# Fitting a helical minibinder to ribonuclease VapC

This site on the bacterial ribonuclease VapC poses a mixed chemical problem. Its mostly helical surface sets nonpolar side chains among acidic and basic ones, so covering it means taking water away from very different groups.

Target sequence: MAVKHCLDSNVLVYAFSKAPRDAAKARVAREWIAREDWGVTVQVLQEFYVNAVRTPHELGHDDALAMIEEIAGSRPVGVIDLPLMRHALQLKNRYRIAYWDAAVIAGARRLGASVLVSEDLAHGQDYGGVRVLNPFSPA

Starting binder, 63 residues: MSRRERRRELIRLMARIFAPAIKGLLKRLKEAEGDPEEAKEIIKELEADIEQFKRIYEKLAKQ

A model of the two together, with the target as the first chain:
């Protein structure tokens, strides 16, 4: 099923942040996760796991796994394959961005998303038909 | 997946997010024993998180 939005891993990580300074961002992230018009890629889930179990978030392995399984059972999850990597390399070269940023953009496009919801990359910037929306940015 | 099944899965997803958040705040509240100003702030955070979960649940349940 095509979705309008792809969520980046930082949105998922904020939803679980225990840092008091992140409380407002955590609530914003939870509003996004409660929507029905988003998907992720395997890359996003991998990055979520790695960041969530590390300092300072220290979500336990079992909780991180349970979250990943719940997302995978309820939301579209885009696979990662060689054609997607080739597309990411083209985006990286064209836009002069980091590979992993290009890879999540390529994944968003494969999901059919026109929006990548992420704190990273420039808010409002379009990358080959995928526009970045920073949900934490002031108006 | 049907709309009803998707709604049920989203509620379960949100509960998985809120359960550790609430657990963490309760742990902080226990550790703030003897500091009434920190305890008041933690209670405000609990209220905000519970209100957010309630509102999300009610929105999803109406569908």
């Amino acid at each position: 099923m095509a979705v309008k939005h792809c969520l980046d891993s930082n949105v998922l990580v904020y939803a679980f942040s225990k840092a008091p300074r992140d409380a407002a961002k955590a609530r914003v992230a939870r509003e996004w996760i409660a929507r029905e018009d988003w998907g992720v890629t395997v890359q996003v889930l991998q990055e979520f796991y790695v960041n969530a179990v590390r300092t300072p978030h220290e979500l336990g392995h079992d909780d991180a796994l349970a979250m990943i399984e719940e997302i995978a059972g309820s939301r579209p999850v885009g696979v990662i394959d060689l054609p997607l990597m080739r597309h990411a390399l083209q985006l990286k070269n064209r836009y002069r961005i980091a590979y992993w940023d290009a890879a999540v953009i390529a994944g968003a496009r494969r999901l059919g998303a026109s929006v990548l919801v992420s704190e990273d990359l420039a808010h409002g910037q379009d990358y080959g038909g995928v526009r970045v929306l920073n949900p934490f940015s002031p108006a | 997946m049907s709309r009803r099944e998707r709604r049920r899965e989203l509620i379960r997803l949100m509960a998985r997010i809120f359960a550790p958040a609430i657990k963490g705040l309760l742990k902080r509240l226990k550790e703030a024993e003897g500091d009434p100003e920190e305890a008041k702030e933690i209670i405000k955070e609990l209220e905000a998180d519970i209100e957010q979960f309630k509102r999300i649940y009610e929105k999803l349940a109406k569908q």

All structures and binding changes here come from a computational model, not from measurements. Residues belong to the binder unless marked as the target's.

## p.Ile17Lys/p.Ala48Thr

Ile17, on helix 1, nestles among target Ala15, Phe16, Arg30, Ile33 and Met67, while Ala48, on helix 2, grazes target Arg27. Grafting both mutations onto the starting design greatly loosens its predicted grip, and they are dropped. No reliable pose emerges. Burying lysine in a largely nonpolar patch is the likely problem, though the pairing prevents firm blame.

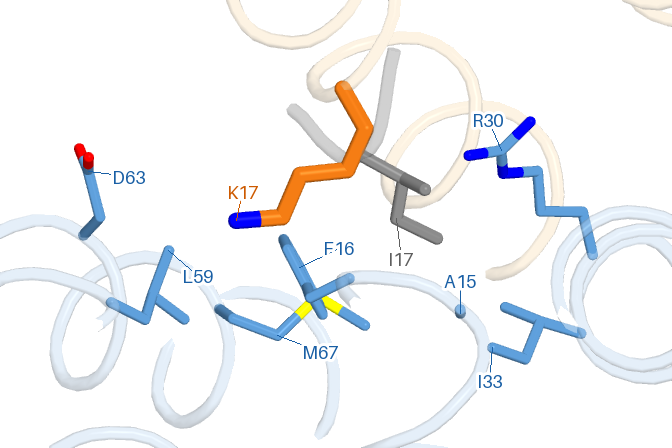
The p.Ile17Lys change is overlaid on the earlier pose near target Phe16, Ile33 and Met67, with the old side chain gray, the new one orange and target residues blue. Throughout, dashed lines are the polar contacts of just the one model drawn; some don't hold up in repeat predictions, and the text doesn't count them.

## p.Leu10Gln/p.Ala48Lys

Leu10, on helix 1, rests against target Glu36, and Ala48 skims target Arg27. This pair likely favors complex formation, and the mutant becomes the working design. Gln10 hydrogen-bonds to the backbone of target Ile33 and Ala34. Lys48 lies against target Arg27 despite their like charges, and binder Glu45 gains a salt bridge and backbone hydrogen bond with that arginine. These polar contacts may explain the gain, but neither mutation is isolated.

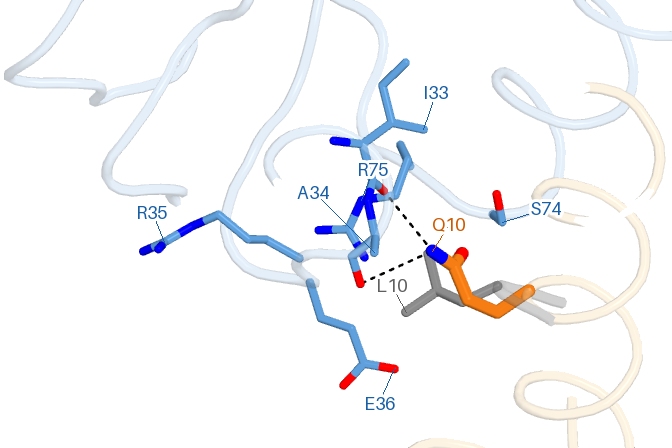
Here p.Leu10Gln appears beside target Ile33, Ala34, Arg35 and Glu36.

## p.Arg28Tyr/p.Leu60Val

Arg28, on helix 1, contacts target Pro20, and Leu60, on helix 2, just reaches target Glu36. Following these mutations, the target is predicted to be bound worse, so the working design stands. Tyr28 spreads over target Lys18, Ala19 and Pro20, while Val60 makes no lasting contact. The contacts do not explain the loss.

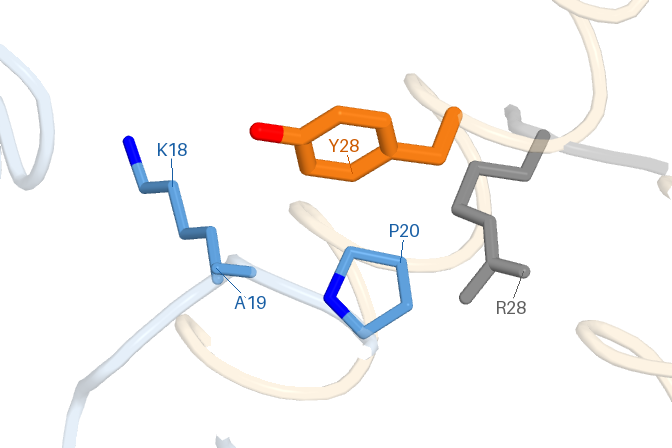
The view shows p.Arg28Tyr with target Lys18, Ala19 and Pro20.

## p.Arg16Thr

Arg16, on helix 1, touches target Ala66 and forms a salt bridge with target Glu70. Threonine here seems inconsequential for predicted binding and is not kept. It sits against target Ala66, Met67 and Glu70, so the added packing may offset the lost charge pair.

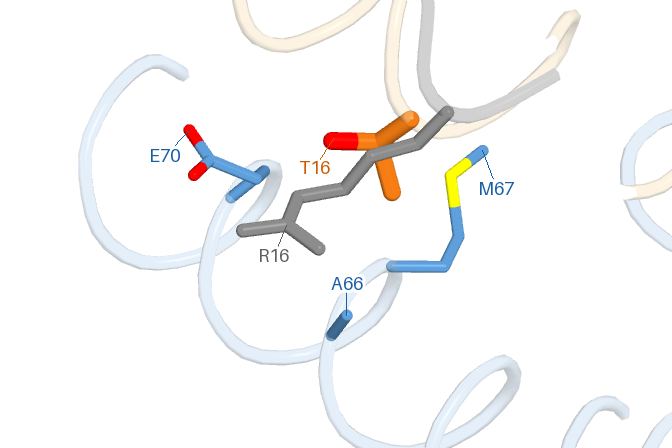
Target Ala66, Met67 and Glu70 are drawn around p.Arg16Thr.

## p.Ala21Leu

Ala21, on helix 1, only brushes target Arg30. The mutant is expected to bind less tightly than the working design and is set aside. Leu21 reaches target Phe16 and Arg30, but binder Glu45 loses its backbone hydrogen bond with target Arg27. The extra bulk may disturb the nearby polar contacts.

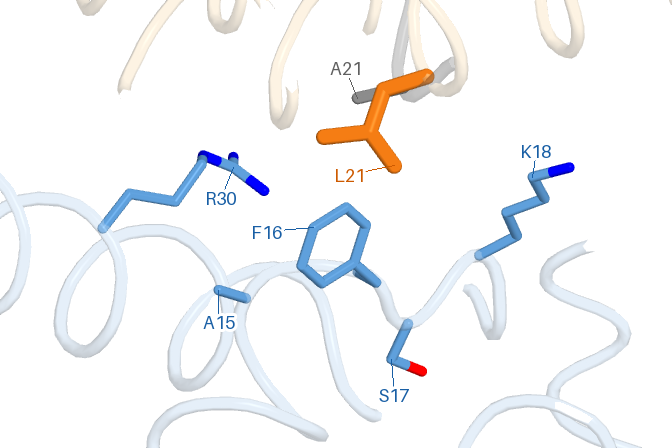
Here p.Ala21Leu is shown near target Phe16 and Arg30.

## p.Gln52Tyr

Gln52, on helix 2, lies against target Arg27 and Arg30, hydrogen-bonding to the former's backbone and to target Glu31. Grafting in tyrosine sharply loosens the modelled grip, so glutamine stays. The mutant cannot be placed with confidence. A rigid ring probably cannot reproduce the amide's hydrogen bonds in this space.

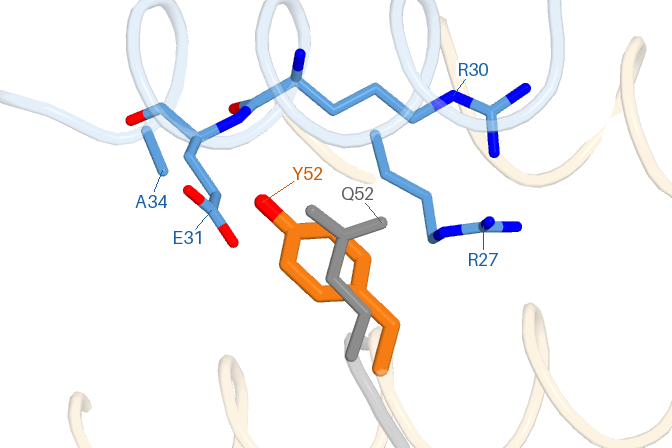
The view shows p.Gln52Tyr with target Arg27, Arg30, Glu31 and Ala34.

## p.Gln10Trp/p.Arg16Tyr

Gln10 bonds to the backbone of target Ile33 and Ala34, and Arg16 pairs with target Glu70. Together these mutations likely disfavor complex formation, and neither is retained. Trp10 covers target Ile33 through Glu36, Trp38 and Arg75, hydrogen-bonding to the glutamate. Tyr16 meets target Ala66, Met67 and Glu70. However, binder Met14 loses target Arg30 and Ile33, and binder Leu13 trades target Met67 for Ile71, suggesting that the rings displace existing packing.

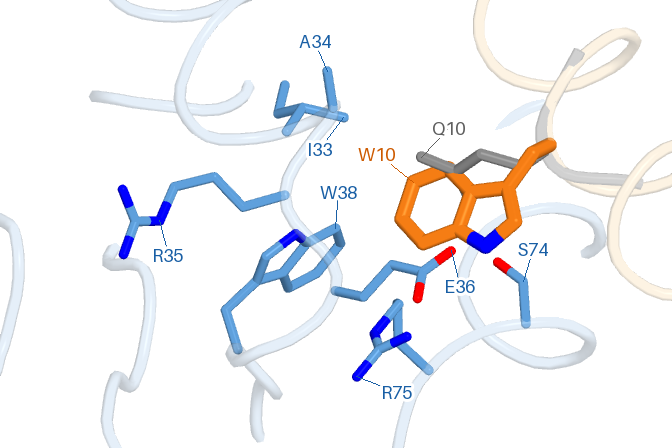
Target Ile33, Glu36, Trp38 and Arg75 are drawn around p.Gln10Trp.

## p.Arg16Glu/p.Arg55Leu

Arg16 forms a salt bridge with target Glu70, as does helix 2's Arg55 with target Glu31. After these mutations, the target is expected to be bound worse, so both arginines stay. Glu16 puts negative charge beside target Glu70, and Leu55 has no stable partner. Repulsion and the lost bridges could each contribute.

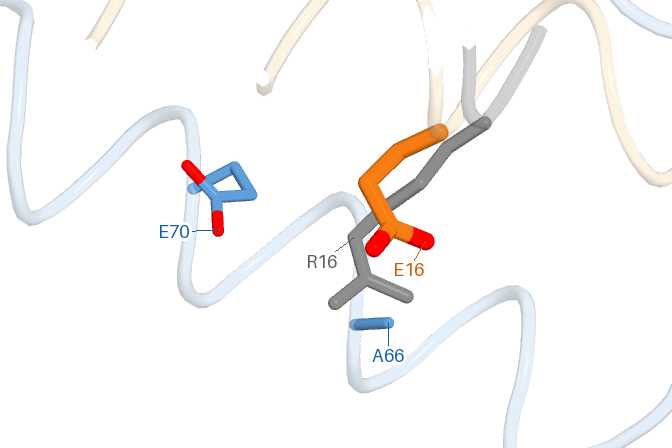
Here p.Arg16Glu appears with target Ala66 and Glu70.

## p.Pro20Gln

Pro20, within helix 1, has no persistent target contact in the working design. Glutamine here seems highly favorable to predicted binding, and this mutant becomes the working design. Gln20 hydrogen-bonds to target Lys18 and Asp63 and leans on target Leu59. Binder Met1 and Glu9 now reach target Gly73, and binder Arg6 reaches target Ser74, although binder Arg12 loses its bridge to target Glu70. Besides adding an amide, the mutation restores a backbone NH, which may help the helix settle along the target.

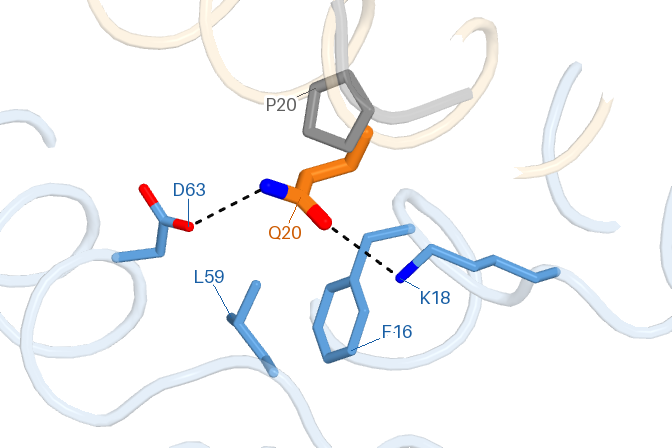
The view shows p.Pro20Gln with target Phe16, Lys18, Leu59 and Asp63.

## p.Arg6Lys/p.Arg7Lys

Early in helix 1, Arg6 touches target Ser74, while Arg7 has no regular target partner. The mutant is expected to bind about as well as the working design and is not adopted. The lysines keep the same charge and contact pattern, which probably explains the tolerance.

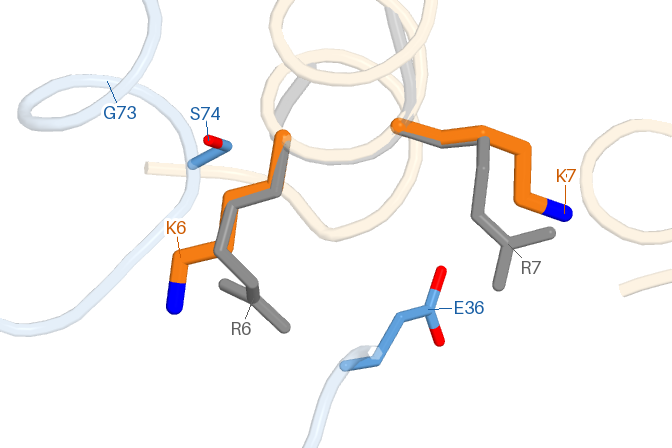
Target Glu36, Gly73 and Ser74 are drawn with p.Arg6Lys/p.Arg7Lys.

## p.Leu60Ile

Leu60 now grazes target Ala34. Swapping in isoleucine leaves the predicted grip essentially unchanged, and leucine stays. Ile60 makes no sustained contact, and binder Gln10 loses a hydrogen bond to the backbone of target Arg35. Position 60 appears peripheral.

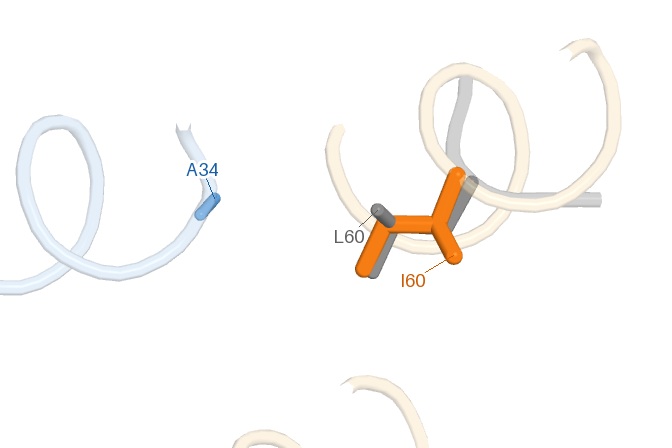
Here p.Leu60Ile is shown with target Ala34.

## p.Leu13Asn/p.Arg16Asn

Leu13, on helix 1, sits among target Ile33, Met67, Glu70 and Ile71. Arg16 now touches target Ala66 and Met67 and bridges to target Asp63 and Glu70. This pair likely disfavors complex formation strongly and is discarded. The pose shifts: Asn13 hydrogen-bonds to the backbone of target Gly73, Asn16 bonds to target Glu70, and binder Met1, Arg6 and Glu9 lose their contacts with target Gly73 and Ser74. Losing a hydrophobic anchor along with the salt bridges plausibly lets the helix slide.

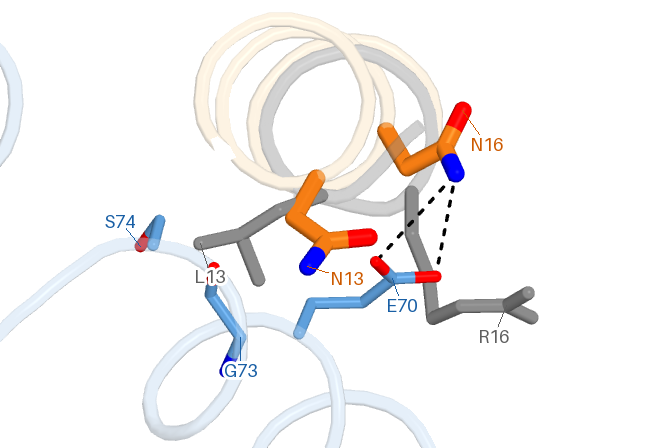
The view shows p.Leu13Asn/p.Arg16Asn near target Glu70, Gly73 and Ser74, with the old binder overlaid on the new pose.

## p.Met1Pro

Met1, in the terminal loop, rests on target Gly73. Following this mutation, the target is predicted to be bound about equally well, so the working design stands. Pro1 only skims that glycine, suggesting that this contact matters little.

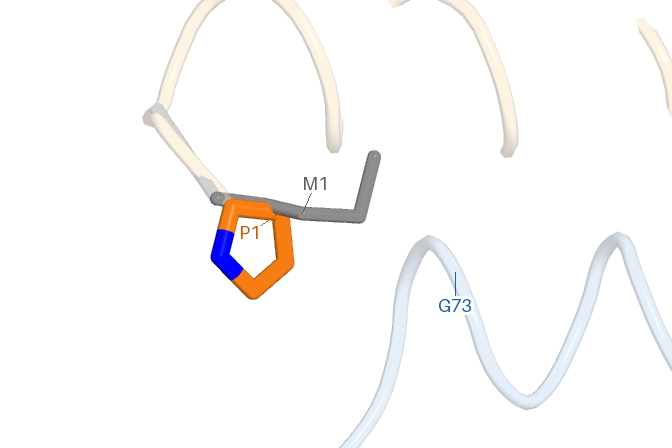
Target Gly73 is drawn beside p.Met1Pro.

## p.Gly24Ala/p.Lys48Leu

Gly24, on helix 1, brushes target Lys18, and Lys48 lies against target Arg27. The pair seems inconsequential for modelled binding and is not carried forward. Ala24 contacts target Lys18, and Leu48 meets target Arg27 without repulsion, but binder Glu45 loses its backbone hydrogen bond there. Small gains and losses may cancel.

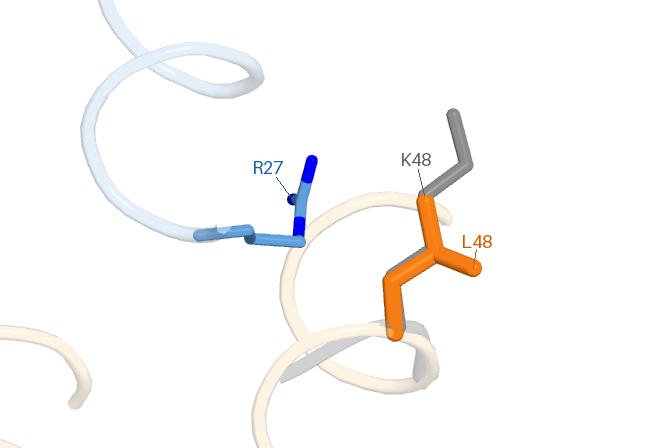
Here p.Lys48Leu appears beside target Arg27.

## p.Arg16Val/p.Glu45Asp

Arg16 bridges to target Asp63 and Glu70, while Glu45, on helix 2, engages target Arg27. This mutant is expected to bind far less tightly and is dropped. Val16 touches only target Glu70, and Asp45 keeps the salt bridge without the backbone hydrogen bond. The binder's N-terminal contacts with target Gly73 and Ser74 are lost, although binder Arg12 regains its bridge. Threonine's earlier tolerance suggests that Arg16 matters more once Gln20 is present, or that shortening Glu45 shares the blame.

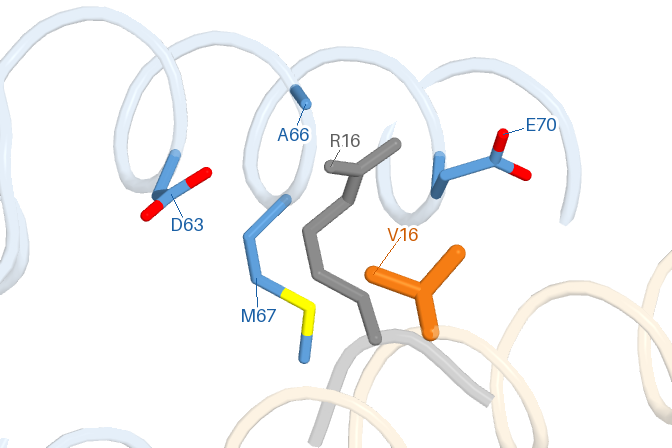
The view shows p.Arg16Val with target Asp63, Ala66, Met67 and Glu70.

## p.Arg6Glu/p.Asp49Phe

Arg6 contacts target Ser74, and Asp49, on helix 2, bridges to target Arg27 and Arg30. Grafting this pair onto the working design loosens its predicted grip, so neither is kept. Glu6 still touches target Ser74, Phe49 merely leans on target Arg30, and binder Glu45 loses its backbone hydrogen bond. The missing salt bridges are the likelier cause, though this is not isolated.

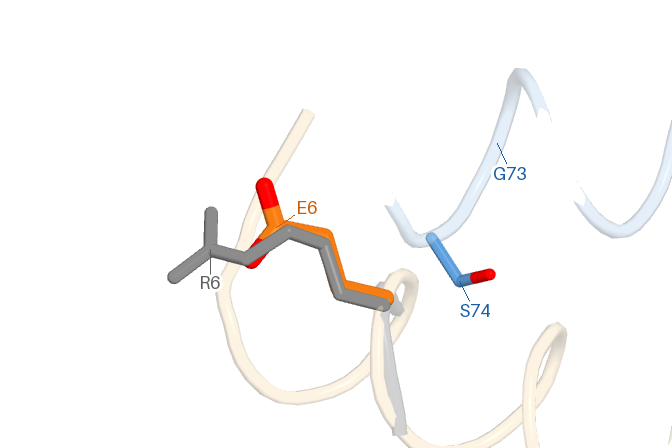
Target Gly73 and Ser74 are drawn with p.Arg6Glu.

## The final design: p.Leu10Gln/p.Pro20Gln/p.Ala48Lys

The best design has a confidently modelled interface and is predicted to bind far better than the starting one.

Final sequence: MSRRERRREQIRLMARIFAQAIKGLLKRLKEAEGDPEEAKEIIKELEKDIEQFKRIYEKLAKQ

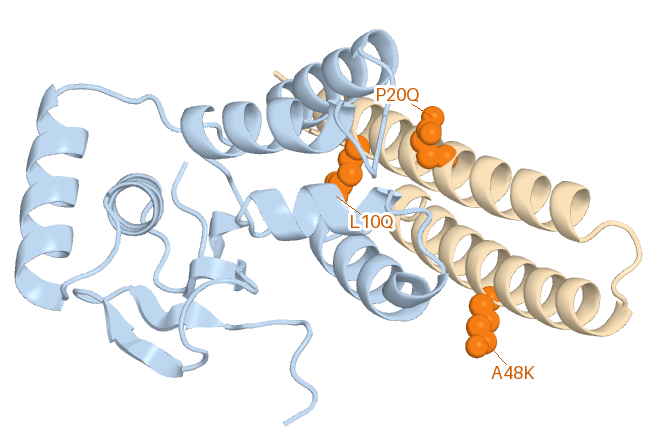
The whole complex shows the target in pale blue, the binder in pale orange and the p.Leu10Gln/p.Pro20Gln/p.Ala48Lys side chains as orange spheres.

## What this target wants

The predictions favor a hydrophobic center on helix 1, with Leu13, Met14 and Ile17 covering the patch around target Ile33 and Met67. Around it they favor hydrogen-bonding amides: Gln10 toward the target backbone, Gln52 toward target Arg27 and Glu31, and Gln20, the clearest single gain, toward target Lys18 and Asp63.

They also favor complementary charges, with Glu45 and Asp49 facing the target's Arg27/Arg30 pair, Arg55 facing target Glu31, and Arg16 facing target Asp63 and Glu70. Positions 1, 6, 7, 24 and 48 appear more forgiving.

They argue against proline at 20 and bulk at 21 or 52. Less directly, through paired mutations, they argue against polar residues at 13 or 17, and against rings that add contact at the cost of existing hydrogen bonds and salt bridges.